# Minibinder mutations against a bacterial alcohol dehydrogenase domain protein

The target was a bacterial alcohol dehydrogenase catalytic domain-containing protein: MKAIVVTDQAAGTAGMKLAERPQPEPAGNDVLVEVHASGFTPGELSWPSSWTDRLDRDRTPSIPGHELAGVVSALGYGTAGLSVGQRVFGLTDWTRDGTLAEYAAV

The starting design was a 70-residue minibinder: MSSLLFPLPDDDDPGSPDAEDFYFPLKELDDDVPIVAVIEGDRLTLFADPDNPVTVTWEEAVEIIKEYFQ

Folding the sequences together gives this model.
Amino acid sequence: MKAIVVTDQAAGTAGMKLAERPQPEPAGNDVLVEVHASGFTPGELSWPSSWTDRLDRDRTPSIPGHELAGVVSALGYGTAGLSVGQRVFGLTDWTRDGTLAEYAAV
Amino acid sequence: MSSLLFPLPDDDDPGSPDAEDFYFPLKELDDDVPIVAVIEGDRLTLFADPDNPVTVTWEEAVEIIKEYFQ
């Protein structure tokens, strides 16, 4: 899938580039969302979670953007309350790959 | 999960540009978001200036976002 990625914290937005990434797989209780609109706030690139995981390991290349509107494309195992083809909008987990991409796991 | 998703109501609008159908829910969620990108295959409509959105390729969108914050 097409995605915007960052790898260089010091560069911030100047380090953004287009990349081809694997389509994410929804984990249990996740949904896969086809992203139709992505919200991006550059301030998120100052947060450690954009660059490192909970174990302080490098998680780059990272996909920024943690606001979306889109369509549910797949359901993770055990996910309830949503259906494939349903339109959704909301906030995504700041510790996961974000919404400046064709798909996001949420 | 730290995510928070809401369902959108069904849209009965005939053939309107999809940009507005997904743009306005984001602005309701976060009116202060400086960049909204509406994604339509190989094209993005960027609402960096909400009064003057531009439809560009993915590569052009990257360059516009980089310049907007420089």

All structures and binding effects here are computed predictions, not experimental findings.

The site consisted largely of target strands. The binder's first strand and the following loop made backbone hydrogen bonds with target Arg87, Phe89 and Leu91, while its second strand paired with target His36, Ser38 and Phe40. Its first helix lay across target Glu67 to Gly70 and Phe89, and its second covered a mostly nonpolar patch including target Ile4, Met16 and Leu18.

All mutations were in the binder. Each mutant was made from, and compared with, the parent sequence, meaning the best design up to that point.

## Ser3 to Gln, Ile35 to Thr, Asp42 to Tyr

These mutations were expected to hurt binding greatly and were discarded. In the second strand, Thr35 kept the backbone bond to target Phe40 but lost isoleucine's nonpolar contact with it. Tyr42 gave up a salt bridge to target Lys2, and Gln3 traded a hydrogen bond to the backbone of target Asp93 for contact with Thr92 and Val106. Any of these losses could have mattered.

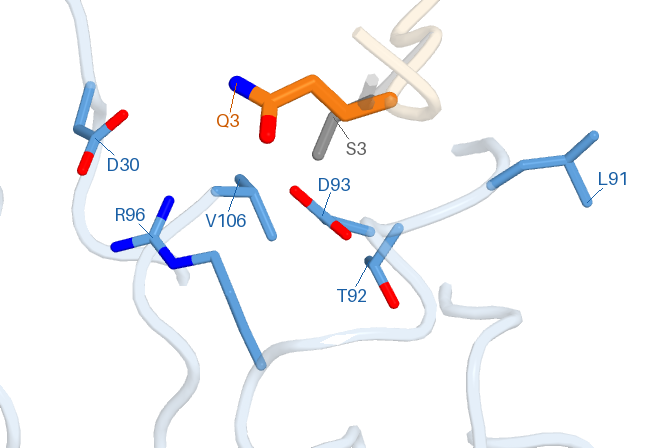
Ser3 to Gln, with the old side chain gray, the new one orange, and target residues including Thr92, Asp93 and Val106 blue. These views use one predicted model apiece and draw its polar contacts as dashes; the text goes by what most predictions agree on, which may be fewer bonds.

## Leu26 to Ile

This mutation was expected to help, and Ile26 entered the parent sequence. From the first helix it still met target Ala37, Glu67 and Leu68, but no longer Ser38. Isoleucine branches closer to the backbone and may have fitted this surface better, though no new contact explained the gain.

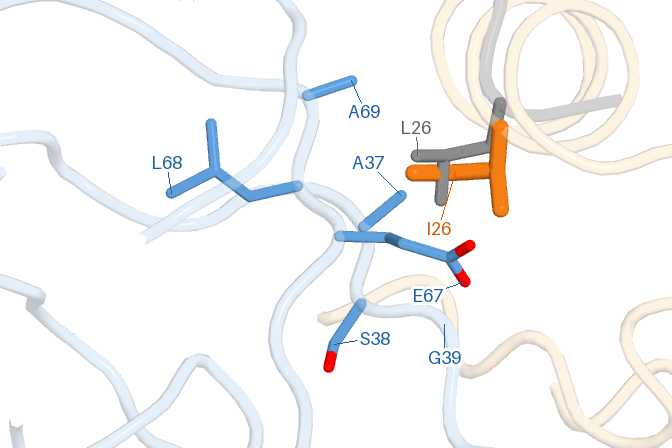
Leu26 to Ile beside target Ala37, Ser38, Glu67 and Leu68.

## Leu8 to Ile

This swap was expected to make little difference and was not kept. Either loop residue bonded to the backbone of target Arg87 and lay against Arg87, Val88 and Phe89, suggesting that both nonpolar shapes suited the spot.

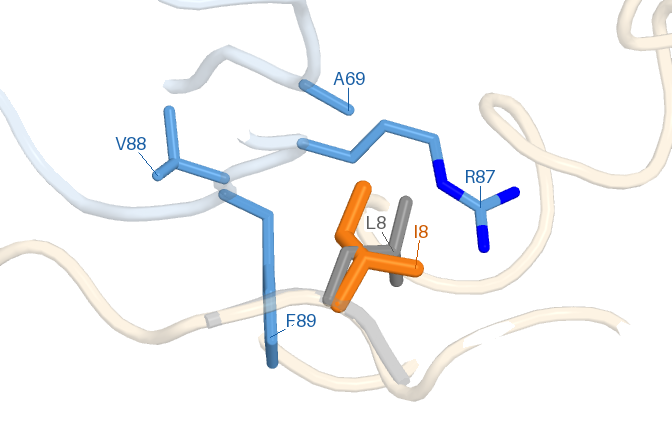
Leu8 to Ile with target Arg87, Val88 and Phe89.

## Ser2 to Tyr, Leu5 to Ile, Ala37 to His

Together these were expected to hurt, so the parent sequence stayed. In the strands, Ile5 added target Val88 and Gly90 to its Val106 contact, and His37 reached target Leu100 while keeping its backbone bond to Ser38. Tyr2 lost serine's faint contact with target Asp93, and binder Val33 left target Phe40. Burying a polar histidine may have been costly, but the contacts gave no clear cause.

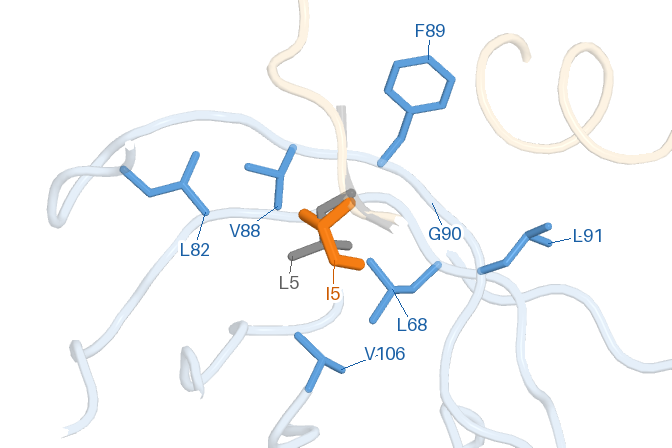
Leu5 to Ile among target Val88, Gly90 and Val106.

## Ser2 to Lys, Ile39 to Ser, Trp58 to Tyr

This set was expected to hurt binding and was dropped. In the second helix, Tyr58 retained target Lys2 and Leu18 but lost Ile4, Ala101 and Glu102, which the larger tryptophan had reached. Ser39 kept its strand pairing but touched target His36 in place of Val35, and the binder's new Lys2 found no lasting partner. Reduced nonpolar coverage was a plausible cause.

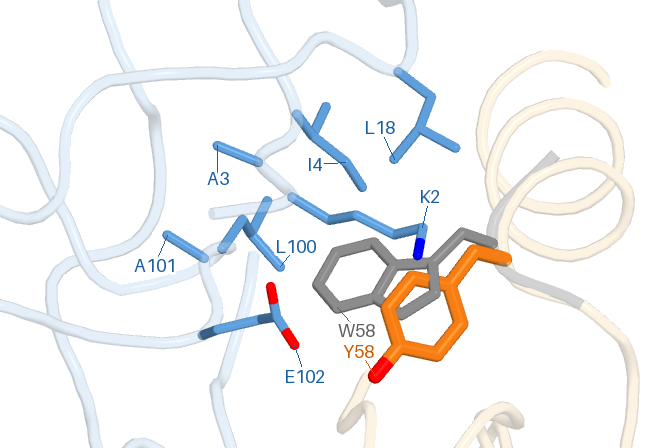
Trp58 to Tyr near target Lys2, Ile4, Leu18, Ala101 and Glu102.

## Ser3 to Ala, Phe22 to Trp, Ile35 to Leu

The combination was expected to help, and all three mutations were carried forward. In the first helix, Trp22 kept target His36, Ala69 and Gly70 and extended to Val71 and Arg87. Leu35 preserved both backbone and side-chain contact with target Phe40. Binder Ala3 lost the hydrogen bond to target Asp93 but stayed against Val106. The broader ring may have contributed, though it was never tested alone.

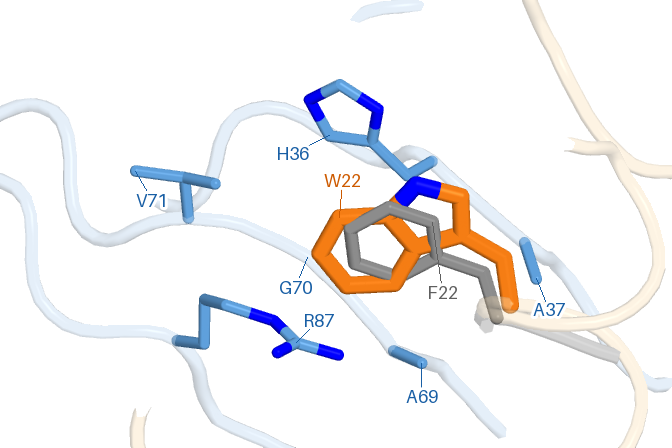
Phe22 to Trp with target His36, Ala69, Gly70, Val71 and Arg87.

## Leu4 to Val, Ser16 to Glu, Leu29 to Val

Binding was expected to stay about level, and none of these was kept. Val4 retained the backbone bond to target Leu91, while loop position 16 had no stable target partner before or after. In the first helix, Val29 added target Glu67 and Leu91 to Phe89 and Gly90 without evident benefit.

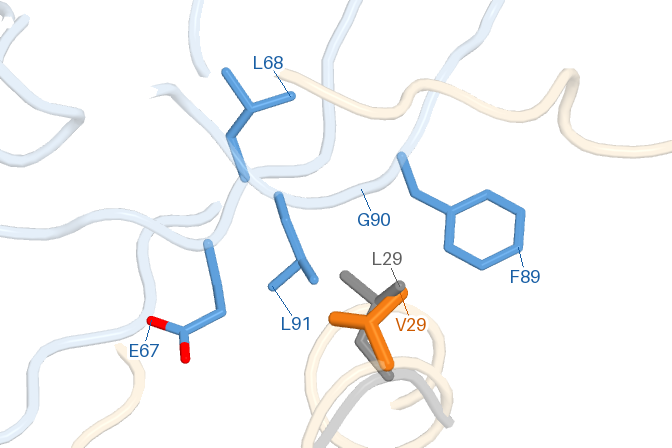
Leu29 to Val beside target Glu67, Phe89, Gly90 and Leu91.

## Met1 to Gly, Ala3 to Ser, Leu8 to Ile

These were expected neither to help nor to hurt, leaving the parent sequence in place. Gly1 still grazed target Asp93 but no longer Trp94, Ser3 shifted from target Val106 to Thr92, and Ile8 matched leucine's contacts. Gains and losses elsewhere may have balanced.

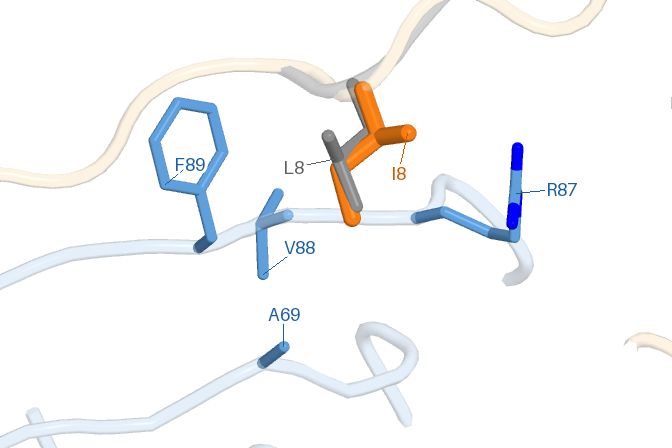
Leu8 to Ile near target Ala69, Arg87, Val88 and Phe89.

## Met1 to Gly, Leu8 to Ile, Trp22 to Arg

This mutant was expected to bind much like the parent sequence, which was retained. Gly1 and Ile8 behaved as before, but Arg22 kept only target His36 of tryptophan's partners. Target Arg87 gained a salt bridge from binder Asp13 and lost a hydrogen bond from the backbone of binder Pro9. Either the new contacts compensated or the large ring mattered less than its footprint suggested.

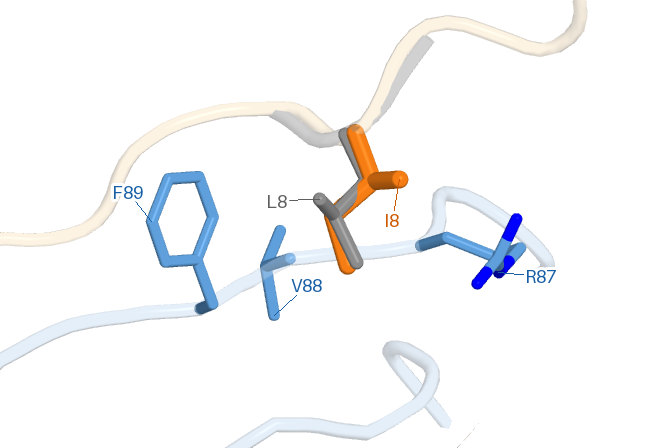
Leu8 to Ile alongside target Arg87, Val88 and Phe89.

## Leu8 to Ile, Asp11 to Glu, Leu35 to Phe

No appreciable change in binding was expected, and the mutant was set aside. Ile8 held the same partners, Glu11 lost a marginal loop contact with target Arg87, and binder Asp13 again formed a salt bridge to that arginine. Phe35 retained both kinds of contact with target Phe40, so a larger nonpolar residue appeared tolerable in this setting.

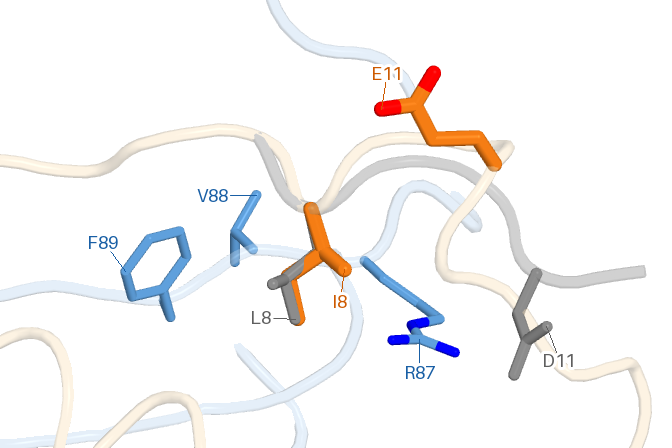
Leu8 to Ile and Asp11 to Glu with target Arg87, Val88 and Phe89.

## Pro34 to Ile

This mutation was expected to hurt, and proline stayed. In the loop just before the second strand, Pro34 had rested against target Phe40 and Thr41, whereas Ile34 met target Thr41 and Pro42. The cost may have come from leaving the aromatic ring, or from losing the backbone restraint that proline provides.

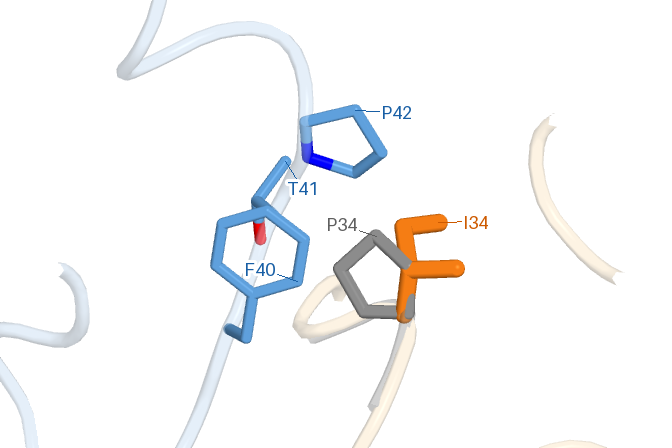
Pro34 to Ile beside target Phe40, Thr41 and Pro42.

## Met1 to Gly

Alone, this mutation was expected to be neutral and was not adopted. Methionine had only brushed target Asp93 and Trp94, and glycine still brushed Asp93. The terminal side chain apparently contributed little.

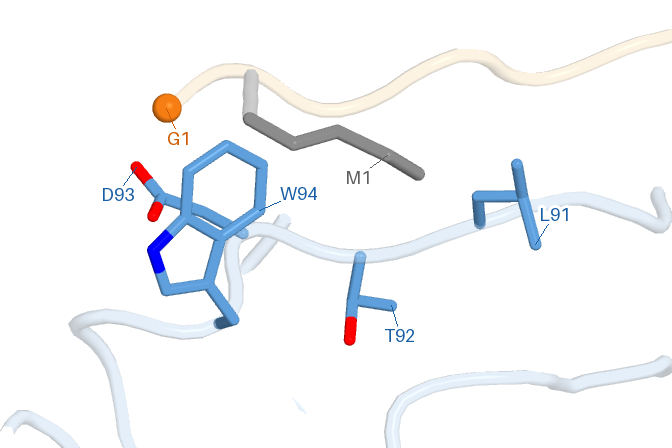
Met1 to Gly near target Asp93 and Trp94.

## Ala3 to His, Ile39 to Tyr, Val62 to Tyr

These mutations were expected to hurt severely and were rejected. Tyr39 kept its old contacts, spread over target His36, Ala37 and Ser38, and hydrogen-bonded to target Ser38 and the Thr99 backbone. His3 added target Thr92, while Tyr62, in the second helix, met the same target residues as valine: Ile4, Met16, Lys17 and Leu18. The contacts did not explain the decline, although crowding by the larger side chains was possible.

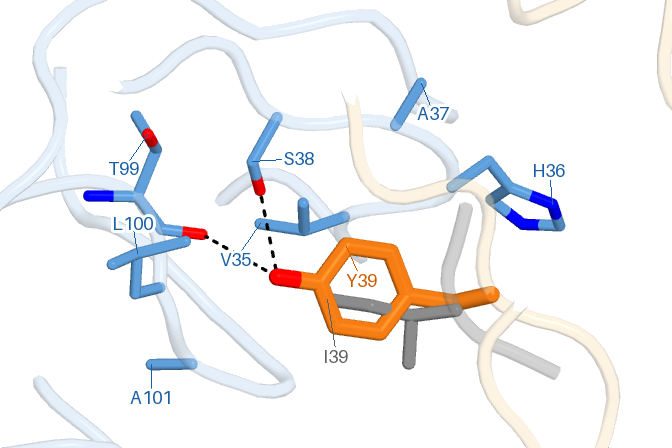
Ile39 to Tyr among target Val35, His36, Ser38 and Thr99.

## Leu29 to Val

By itself, this change was expected to leave binding much the same, so leucine remained. Val29 again added target Glu67 and Leu91 to Phe89 and Gly90. Either aliphatic side chain seemed adequate, and touching more residues brought no advantage.

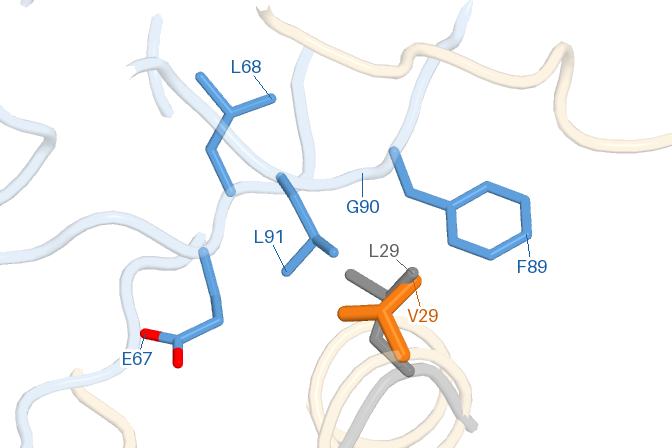
Leu29 to Val with target Glu67, Phe89, Gly90 and Leu91.

## Trp22 to Phe, Ile26 to Leu, Leu35 to Phe

The trio was expected to hurt greatly and went no further. Phe22 lost target Val71 and Arg87, Leu26 exchanged target Ala69 for Ser38, and Phe35 stayed on target Phe40. Restoring Leu26 undid a change that had been favorable alone, which probably contributed, but the shares of the two phenylalanines could not be separated.

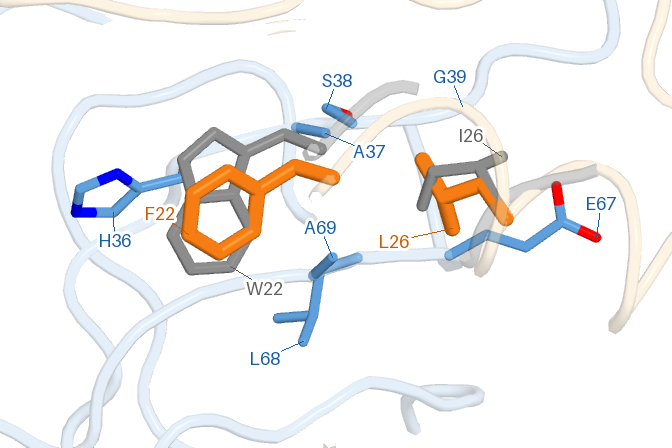
Trp22 to Phe and Ile26 to Leu near target His36, Ser38, Glu67 and Ala69.

## Met1 to Gly, Pro25 to Ile, Glu28 to Arg

These mutations were expected to help, and all joined the parent sequence. In the first helix, Ile25 kept target Phe89 and added Ala69. Arg28 lost glutamate's contact with target Phe89 and, like Gly1, had no lasting partner. Since Gly1 alone had been neutral, the helix mutations were the likelier source. Isoleucine may have improved nonpolar fit or helix geometry, and arginine may have eased repulsion within the acidic binder.

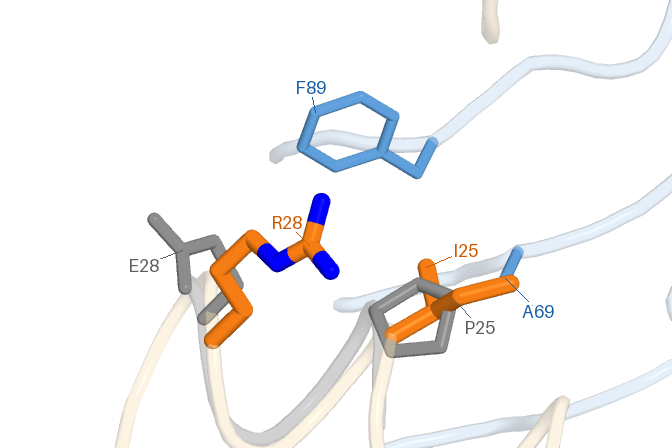
Pro25 to Ile and Glu28 to Arg with target Ala69 and Phe89.

## Leu4 to Val

This mutation was expected to have little effect and was left out. Both residues made the same first-strand backbone bond to target Leu91, an interaction that does not directly involve the side chain.

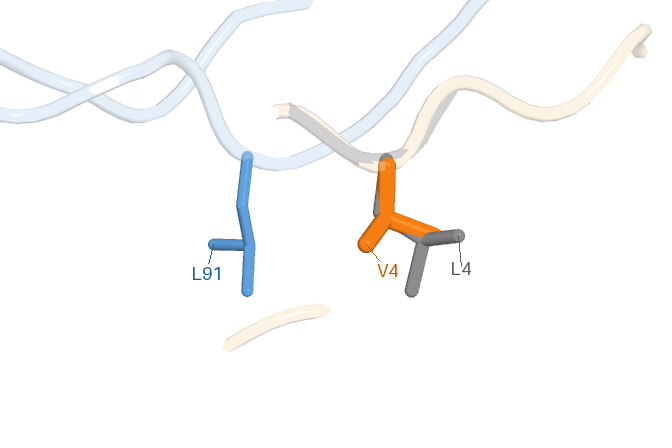
Leu4 to Val beside target Leu91.

## Trp22 to Ser, Ile25 to Phe, Pro34 to Leu

This combination was expected to hurt badly, and the parent sequence stood. Ser22 lost target His36, Ala69, Gly70 and Arg87 and merely grazed target Ala37. Phe25 left target Ala69 and only skimmed Phe89. Leu34 gained a backbone bond to target Phe40, but its side chain moved from Phe40 and Thr41 to Pro42. A poorly seated first helix and the missing proline could both have contributed.

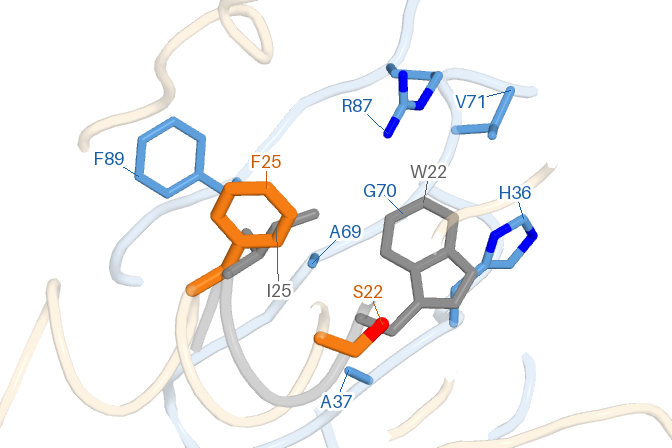
Trp22 to Ser and Ile25 to Phe near target His36, Ala69, Arg87 and Phe89.

## Ala37 to Val

Binding was expected to be essentially unchanged, so alanine was retained. Val37 kept the second-strand backbone bond to target Ser38 and reached Leu100. As in the mutant carrying His37, that extra contact came with no improvement.

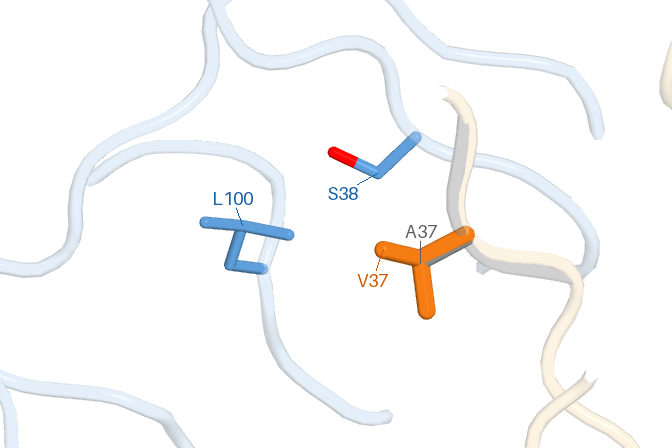
Binder Ala37 to Val with target Ser38 and Leu100.

## The final design

The best design overall had this sequence: GSALLFPLPDDDDPGSPDAEDWYFIIKRLDDDVPLVAVIEGDRLTLFADPDNPVTVTWEEAVEIIKEYFQ

It carried Met1 to Gly, Ser3 to Ala, Phe22 to Trp, Pro25 to Ile, Leu26 to Ile, Glu28 to Arg and Ile35 to Leu. It was expected to bind far better than the starting design, and its interface was predicted with confidence.

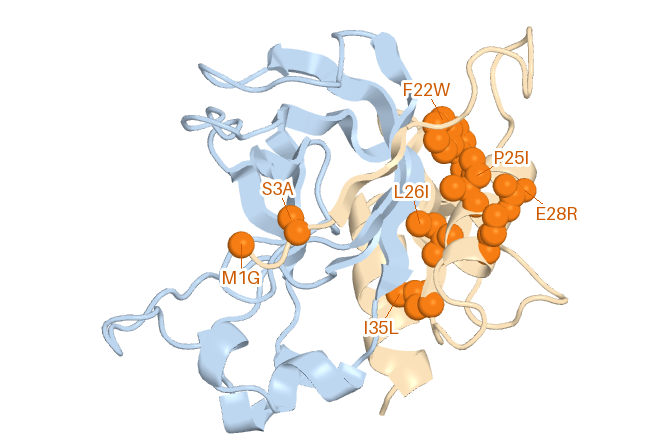
The final complex, with the target pale blue, the binder pale orange, and side chains that differ from the start as orange spheres.

## What this target wanted from a binder

The predictions favored backbone pairing along both target strands: binder positions 4, 6 and 8 with target Leu91, Phe89 and Arg87, and positions 35, 37 and 39 with target Phe40, Ser38 and His36. Conservative aliphatic swaps at binder positions 4, 8 and 37 were neutral. The better designs kept a nonpolar residue at 35 and Pro34 against target Phe40, with Ile39 against target Val35.

In the first helix, the predictions favored Trp22, Ile25 and Ile26 around target Ala69, with leucine or valine at 29 beside target Phe89. Only Ile26 was shown to be favorable alone, and one mutant tolerated Arg22. The best design also retained broad Trp58 and compact Val62 over target Ile4 and Leu18, and acidic Asp42 opposite target Lys2.

The predictions disfavored replacing binder Pro34 with isoleucine. They also disfavored combinations placing small polar residues at binder positions 22, 35 or 39, or tyrosine at 39, 42, 58 or 62, though individual blame remained uncertain. Extra contacts alone were a poor guide to predicted binding.